# Designing a helical minibinder against a Fusarium HeLo domain

The site on this Fusarium prion-inhibition and propagation HeLo domain-containing protein posed a problem of mixed chemistry. Its helices presented phenylalanine, valine and leucine side chains alongside glutamate, lysine and arginine. A binder had to cover the apolar groups while leaving the charges access to water or to a polar partner.

Target sequence: MCDELVQCIFVASVFGLDEKFKQATRVAIMRSTGPIDILGLPMRPDIVDKIEQKRQNLLEDLIAQLNAVLDNLYSDRSCRVLACRLMTLGALTQQMKNTNLHSPRPARPFRNQSLSSALEAVRHFDSPSLYLPSEDISHYSFDQFDSSFQGSKEDVWVLQKDPLSSSRRKKKDRGLFEAEDDEQLNKTPKRLTFHCCRLQAHLEPVIDLLEAKVFTLDIGGP

Starting binder, 65 residues: SEEEEEEMIAILEEYVDAIDKDDDLFVRFLAGEDISDFSEEEQEDVRVLRSLLSHLVRQIARRRQ

Here is the predicted structure of the unmutated complex.
């Protein structure tokens, strides 16, 4: 948080510069990591309290939304392919933990956390890789789509690297029947489908929602 | 004087409006981010804005003490 921001809030509040006050207070809500330091200026205490309250409310909303994504991934509502959900869930939880957004769940007053840094971290979360090492690929055929288009629930790497001769497994899932000819033996790779679910498809709506809320923020004019 | 404050506020608003036409520059100034990727003219406008803001704050603080 730079001194110029606090000075701008103060000057805008004193002279009723409504648009500059809105712009500056939005930056303070996004960038602060705790109650703003007023630099000994005679700033109205309600401005400081409102900025801090909005910061905490938005951080709490972000954390709640991220946990809602996690909860959705526990169920088949997001994707009916279990392996895809588990890999996406693992990728999300690991990256949230690595950026201090999970385990423990962040809670008020969100000390040393800013909304801007949390959103930036979330923007950089990567989808899990579904690729096998290239030397092992000869036993598999790939149906993977290069786009992030979500394919059929039967188009997943759930089709294990079982040898074709292991077709003794009972086929319980309708999703196994992209399979080629079951007569193919030992040398024909079993078809392996990479599922192209994007982690960011779950996260982009959360990011957009939070940024829209910040853009419409008005803590009450000067 | 009050007349000086009004003039300085008008100048402040002119500089803010000038750099606010580039949506990114004013927000980056307020955030304290590096602006070295902007033109020398834009960087100079930011230095003037910073100076003006500091001066206004000192004048207001003295008069309201």
């Amino acid at each position: 948080m730079c001194d110029e921001l606090v000075q701008c809030i103060f000057v805008a509040s004193v002279f009723g510069l409504d648009e500059k006050f809105k712009q500056a207070t939005r930056v303070a809500i996004m960038r602060s990591t705790g109650p703003i330091d007023i630099l000994g200026l005679p700033m109205r205490p309600d401005i400081v309290d409102k900025i801090e309250q909005k910061r905490q409310n938005l951080l709490e909303d972000l954390i709640a939304q991220l946990n809602a994504v996690l909860d959705n991934l526990y169920s088949d509502r997001s994707c009916r392919v279990l392996a895809c959900r588990l890999m996406t869930l693992g990728a999300l939880t690991q990256q949230m933990k690595n950026t201090n957004l999970h385990s423990p769940r962040p809670a008020r007053p969100f000390r040393n956390q800013s909304l801007s840094s949390a959103l930036e971290a979330v923007r950089h979360f990567d989808s899990p890789s579904l690729y096998l090492p290239s030397e092992d690929i000869s036993h598999y055929s790939f149906d993977q789509f290069d786009s992030s288009f979500q394919g059929s629930k039967e188009d997943v790497w759930v089709l294990q690297k079982d040898p074709l001769s292991s077709s003794r497994r009972k086929k319980k899932d309708r999703g196994l029947f992209e399979a080629e000819d079951d007569e193919q033996l030992n040398k024909t790779p079993k078809r392996l489908t990479f599922h192209c679910c994007r982690l960011q498809a779950h996260l982009e709506p959360v990011i957009d929602l939070l940024e829209a809320k910040v853009f419409t923020l008005d803590i009450g004019g000067p | 004087s009050e007349e000086e404050e009004e003039e300085m506020i008008a100048i402040l608003e002119e500089y803010v409006d000038a750099i606010d036409k580039d949506d990114d520059l004013f927000v980056r100034f307020l955030a304290g981010e590096d602006i070295s990727d902007f033109s020398e003219e834009e960087q100079e406008d930011v230095r003037v804005l910073r100076s003006l803001l500091s001066h206004l704050v000192r004048q207001i603080a003295r008069r309201r003490q």

All structures and changes in binding described here were computed, and none was observed in an experiment. Each mutant was built from, and compared with, the best design up to that point, called the reference.

In the starting model, binder helix 1 lay against the target's Phe15, Lys20 and Gln23. Helix 2 set Leu30 among target Leu5, Cys8, Ala24 and Val27, while helix 3 ran along the target from Glu4 to Phe15.

## Helix 3 and the aromatic patch

The first mutant combined Phe29Lys with Ile60Val, and its predicted binding was far weaker. In the reference, binder Phe29 in helix 2 rested against target Glu4, and Ile60 in helix 3 met target Phe10 and Phe15. A lysine might in principle have paired with the glutamate, but the mutant yielded no reliable bound structure. Its contacts could not be assessed, nor the loss assigned to either swap, and the starting design remained the reference.

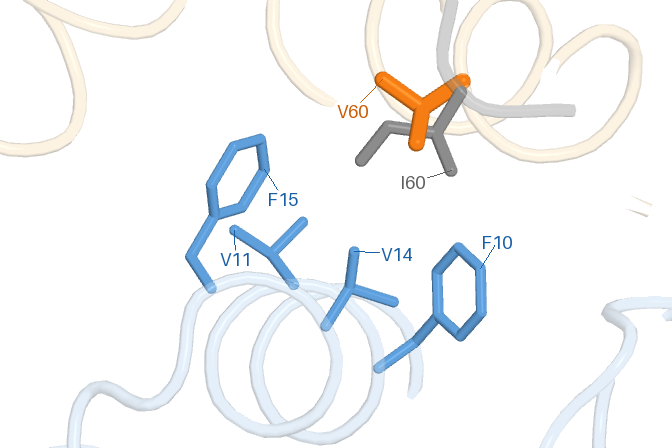
Ile60Val near target Phe10, Val11, Val14 and Phe15, with the old side chain in gray, the new one in orange and target residues in blue. Only one of the repeated predictions is pictured each time, with dashes for its possible hydrogen bonds; only those that persist from model to model count as bonds in the text.

Ile35Leu with Ile60Ala was predicted to boost binding. Binder position 35, in a loop, made no lasting contact with the target in either form. Ala60 kept the isoleucine's partners, target Phe10 and Phe15, and added Val14. Nearby, binder Ala61 reached target Phe10, Arg63 reached Val14, and Val57 exchanged Leu41 for Val11. The small methyl group may have let helix 3 settle closer to this apolar patch, although an indirect contribution from Leu35 could not be excluded. Both swaps entered the reference.

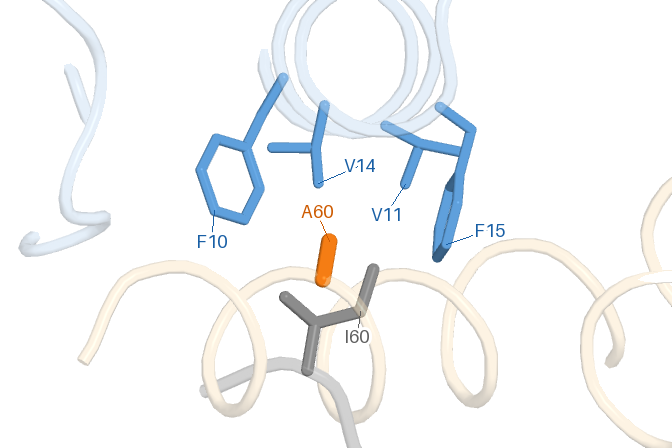
Ile60Ala beside target Phe10, Val11, Val14 and Phe15.

Val16Ile with Ala61Val left predicted binding about the same. In binder helix 1, Ile16 lay against target Lys20 just as the valine had. In helix 3, Val61 kept target Phe10 and extended to Pro42. There was evidently room for slightly larger apolar groups, but the added contact brought no clear benefit, and neither swap was kept.

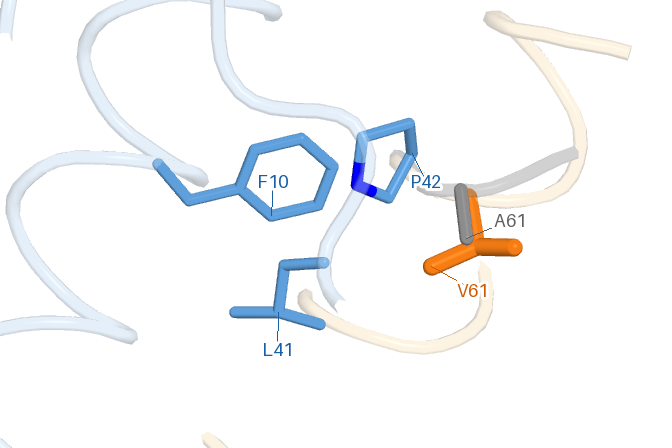
Ala61Val with target Phe10, Leu41 and Pro42.

## The polar rim and outward-facing positions

Glu33Tyr together with Arg50Tyr was predicted to be severely damaging. Binder Glu33, in a loop, had formed a salt bridge with target Arg31 in the starting model. Arg50, in helix 3, both lay against target Glu4 and paired with its charge. Tyrosine can hydrogen bond but cannot supply either charge, so lost electrostatic pairing was a plausible cause. No dependable pose emerged to test that idea, and the pair was discarded.

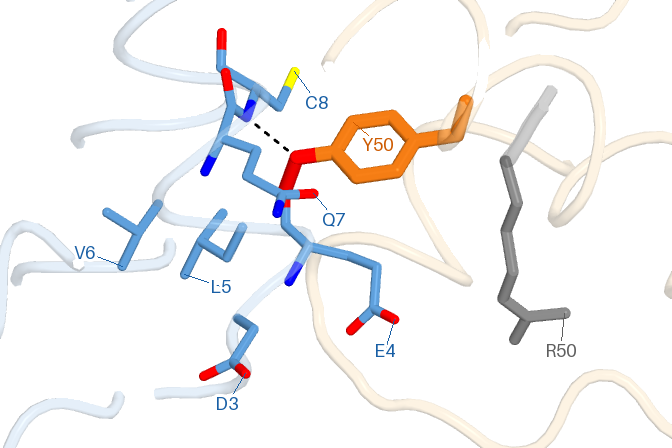
Arg50Tyr beside the target segment from Asp3 to Cys8.

Phe29Thr alone was predicted to be tolerated. The short threonine lost the phenylalanine's contact with target Glu4, and the binder shifted on the target. In helix 1, Glu5 gained target Leu17, Met8 took over Phe15 from Ile9, and Ile9 moved to Lys20. Binder Val16 and Asp17 both left that lysine, at the cost of a salt bridge. These changes apparently balanced, suggesting that the ring at position 29 was dispensable. The reference kept its phenylalanine.

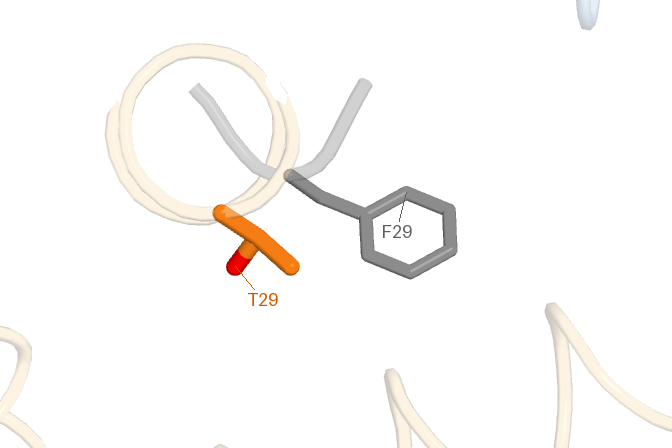
Phe29Thr, with the old binder laid onto the new pose and no target residue close enough to be drawn.

Ala10Arg made little difference to predicted binding. Neither side chain at this helix 1 position engaged the target consistently, so the new charge probably faced solvent. The swap was not retained.

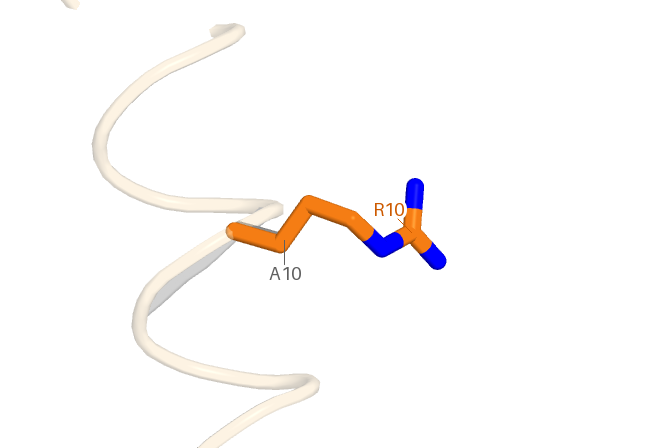
Ala10Arg, with no target residue near enough to be shown.

Predicted binding was stronger with Ala31Glu. The binder's alanine, in helix 2, had only grazed target Val27 and Arg31, whereas the longer glutamate lay against that arginine. Opposite charges probably favored the arrangement, although the model showed packing rather than a defined salt bridge. Helix 1 also rearranged: binder Met8 and Leu12 gained target Phe15, and Tyr15 gained Leu17, while Ile9 left both and Val16 left Lys20. The gain belonged to this single swap, but may have arisen partly through those distant adjustments. The mutant became the reference.

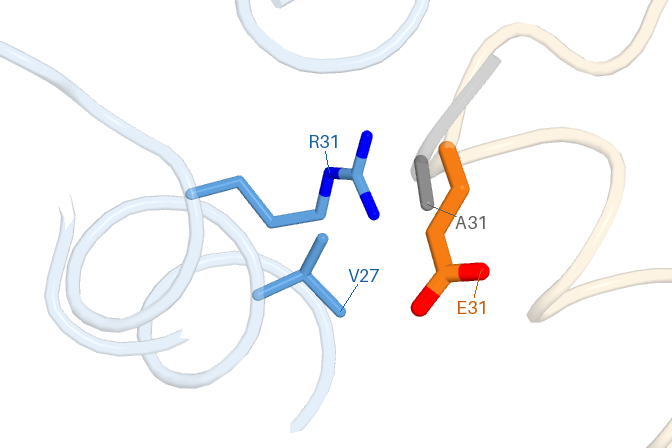
Ala31Glu next to target Val27 and Arg31.

With Asp37Glu, predicted binding was essentially unchanged. The swap lengthened an acidic side chain in a binder loop, and neither version held a contact with the target. Asp37 stayed.

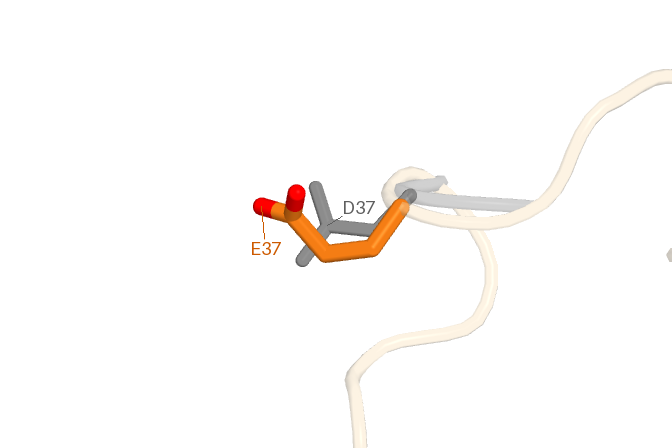
Asp37Glu, with no target residue within drawing range.

Gln59Met was expected neither to help nor to hurt. Binder Gln59, in helix 3, only brushed target Phe15. Methionine can suit an aromatic neighbor, but it remained just as marginal, presumably too peripheral to bury much surface. It was not adopted.

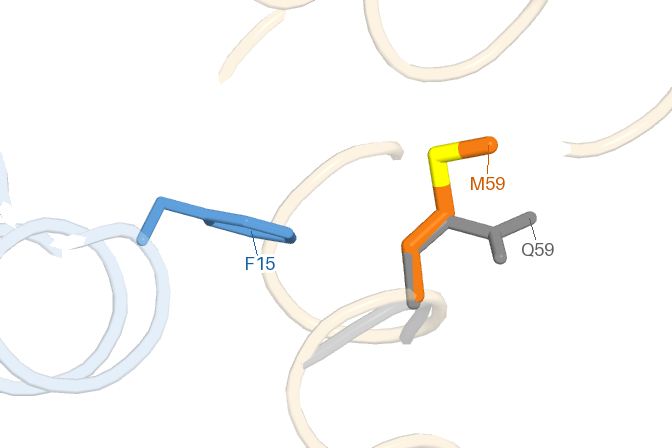
Gln59Met near target Phe15.

Val27Glu, combined with Asp37Glu, was predicted to be roughly neutral. Binder Val27 in helix 2 had no persistent target partner, whereas Glu27 formed a hydrogen bond with target Gln23, which binder Leu30 now also touched. Position 37 again stayed clear of the target. An exposed hydrogen bond largely replaces bonds to water, which may explain why it added so little. The reference was unchanged.

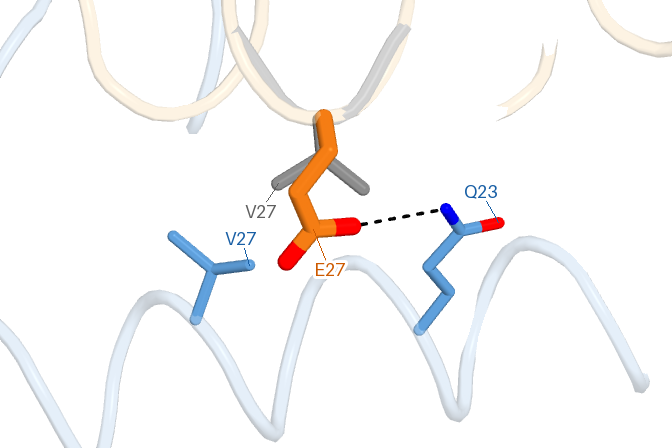
The binder's Val27Glu swap with target Gln23 and Val27.

## The apolar face across the helices

Tyr15Phe with Val16Ile had no appreciable effect on predicted binding. Both helix 1 residues had rested on target Leu17. Ile16 still did, but the binder's new Phe15, lacking the hydroxyl, left it and only skimmed target Cys8 and Val11. This part of the interface seemed to accommodate conservative changes, though neither was carried forward.

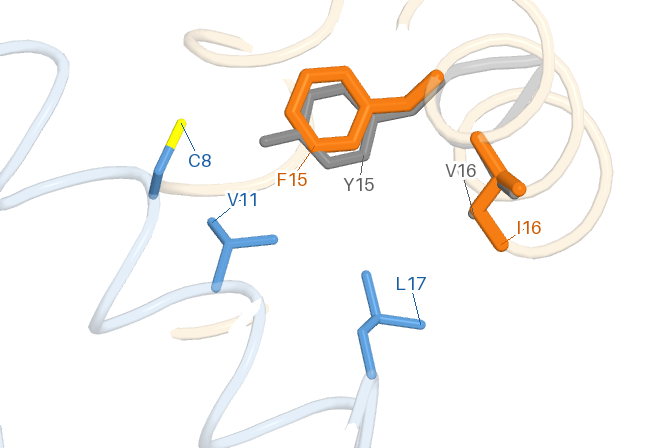
Tyr15Phe and Val16Ile among target Cys8, Val11 and Leu17.

Leu53Met with Leu56Val was predicted to diminish binding sharply. In helix 3, binder Leu53 had spanned target Glu4, Gln7, Cys8 and Val11, but the methionine kept only Gln7 and Cys8. Leu56 had bridged target Val11 and Phe15, and the shorter valine reached only Val11. Binder Tyr15 also lost target Leu17. Both swaps preserved apolar character, so the failure to fill the same space was the likelier explanation. Their separate shares were unknown, and both leucines stayed.

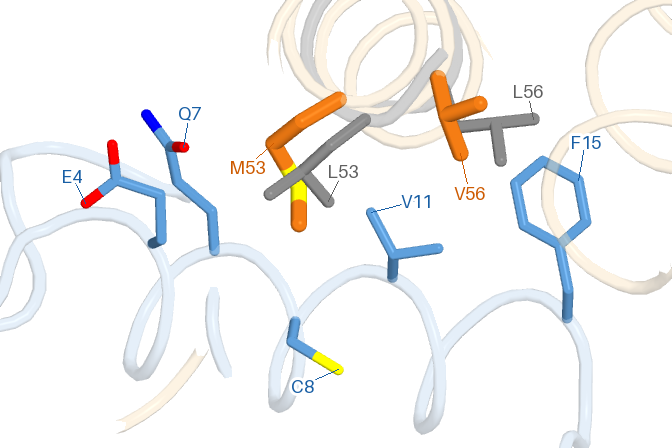
Leu53Met and Leu56Val against target Glu4, Gln7, Cys8, Val11 and Phe15.

Ile19Val with Ala60Phe was expected to hurt binding greatly. Shortening binder Ile19 in helix 1 removed its contact with target Lys20. Phe60, despite its size, touched target Phe10 and Val14 but no longer Phe15. Binder Leu56 also lost target Phe15, Arg63 lost Val14 and Arg64 lost Phe10, while Arg50 gained packing against Glu4. The ring may have propped helix 3 away from the patch, although Val19 could also have contributed. The mutant was set aside.

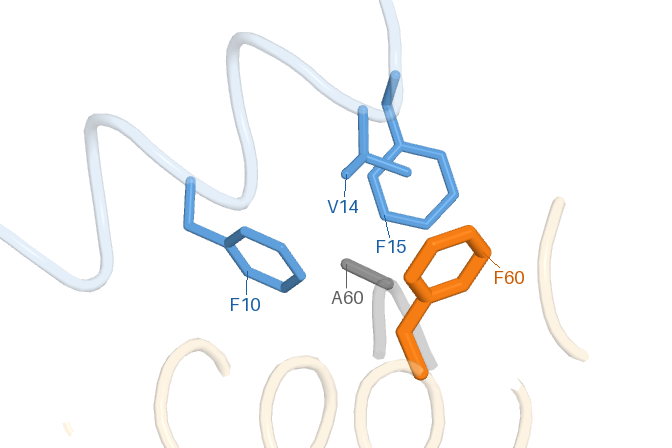
Ala60Phe facing target Phe10, Val14 and Phe15.

Arg64Ala barely altered predicted binding. Near the end of helix 3, binder Arg64 had lain against target Phe10, Val14 and Pro42, with its positive charge close to target Arg44. Alanine removed that proximity and kept Phe10 and Pro42, but gave up Val14. Relief of repulsion may have offset the lost packing. The arginine remained.

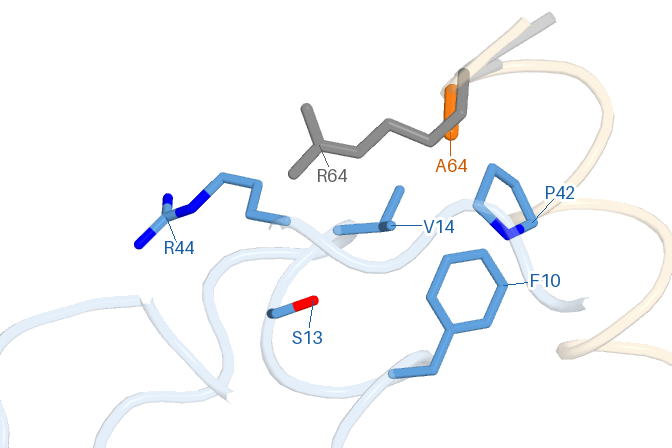
Arg64Ala with target Phe10, Ser13, Val14, Pro42 and Arg44.

Predicted binding was much weaker for Leu12Ala with Ala60Ser. Binder Leu12 in helix 1 had covered target Phe15 and Leu17, and alanine retained only Phe15. Ser60 kept target Phe10 and Val14 but lost Phe15. Binder Glu31 also parted from target Arg31, and Arg63 from Val14. Removing a leucine's apolar surface and placing a hydroxyl in a hydrophobic patch could each have been costly. Neither swap was kept.

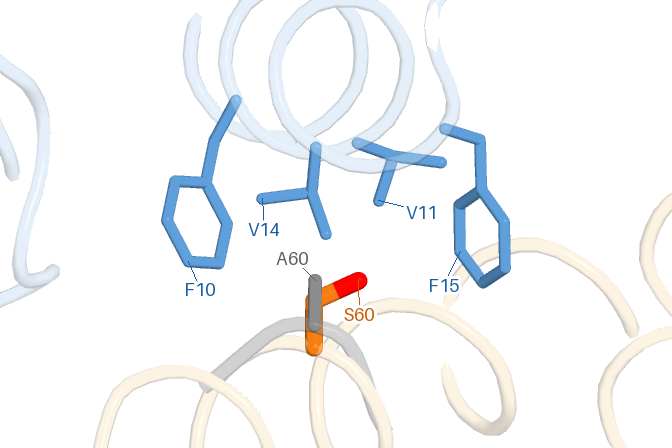
Ala60Ser beside target Phe10, Val11, Val14 and Phe15.

Phe29Tyr with Leu30Val was predicted to be highly damaging. In helix 2, Tyr29 made only glancing contact with target Glu4. Val30 lost the leucine's hold on target Leu5, Cys8, Ala24 and Val27, meeting Cys2 instead. The binder shifted, so that its Leu12, Tyr15 and Ile19 lost target Phe15, Leu17 and Lys20, respectively, while Glu5 and Ile9 found new contacts around Leu17 and Lys20. Since threonine had earlier been tolerated at position 29, the loss of Leu30 was the likelier cause, though it was never tested alone. The reference stood.

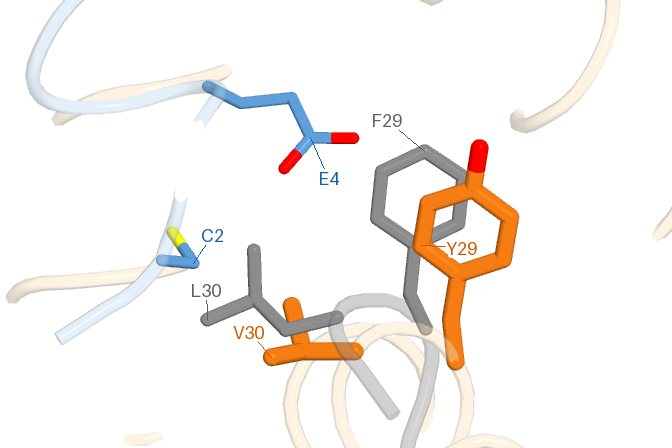
Leu30Val and Phe29Tyr near target Cys2 and Glu4, with the old binder laid onto the new pose.

## What the target asks of a binder

The best design carried Ala31Glu, Ile35Leu and Ile60Ala. Its predicted binding was far stronger than that of the starting design, and its interface was modelled with confidence.

Final binder: SEEEEEEMIAILEEYVDAIDKDDDLFVRFLEGEDLSDFSEEEQEDVRVLRSLLSHLVRQAARRRQ

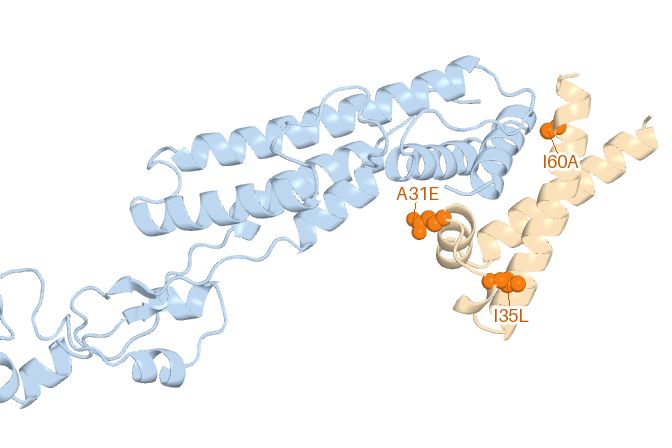
The whole final complex, with the target in pale blue, the binder in pale orange and side chains that differ from the start as orange spheres.

The predictions favored a closely fitted apolar center. Binder Leu30 sat among target Leu5, Cys8, Ala24 and Val27, Leu53 and Leu56 covered the stretch around Val11, and Leu12 joined Phe15 to Leu17. Position 60, facing target Phe10, Val14 and Phe15, fared best as a small, apolar alanine. At the rim, the favored design placed binder Glu31 against target Arg31, with salt bridges from Arg50 to target Glu4 and from Asp20 to target Lys20, and with Ile19 alongside that lysine.

The predictions argued against shortening or reshaping the central leucines, placing a bulky or polar group at position 60, and replacing the charged Glu33 and Arg50 with aromatic rings. Each of these cautions rested on paired swaps, so individual contributions remained uncertain. The swaps tried at binder positions 10, 37, 59 and 64 changed little, and extra peripheral contacts offered no clear predicted advantage over a well-fitted center bordered by complementary charges.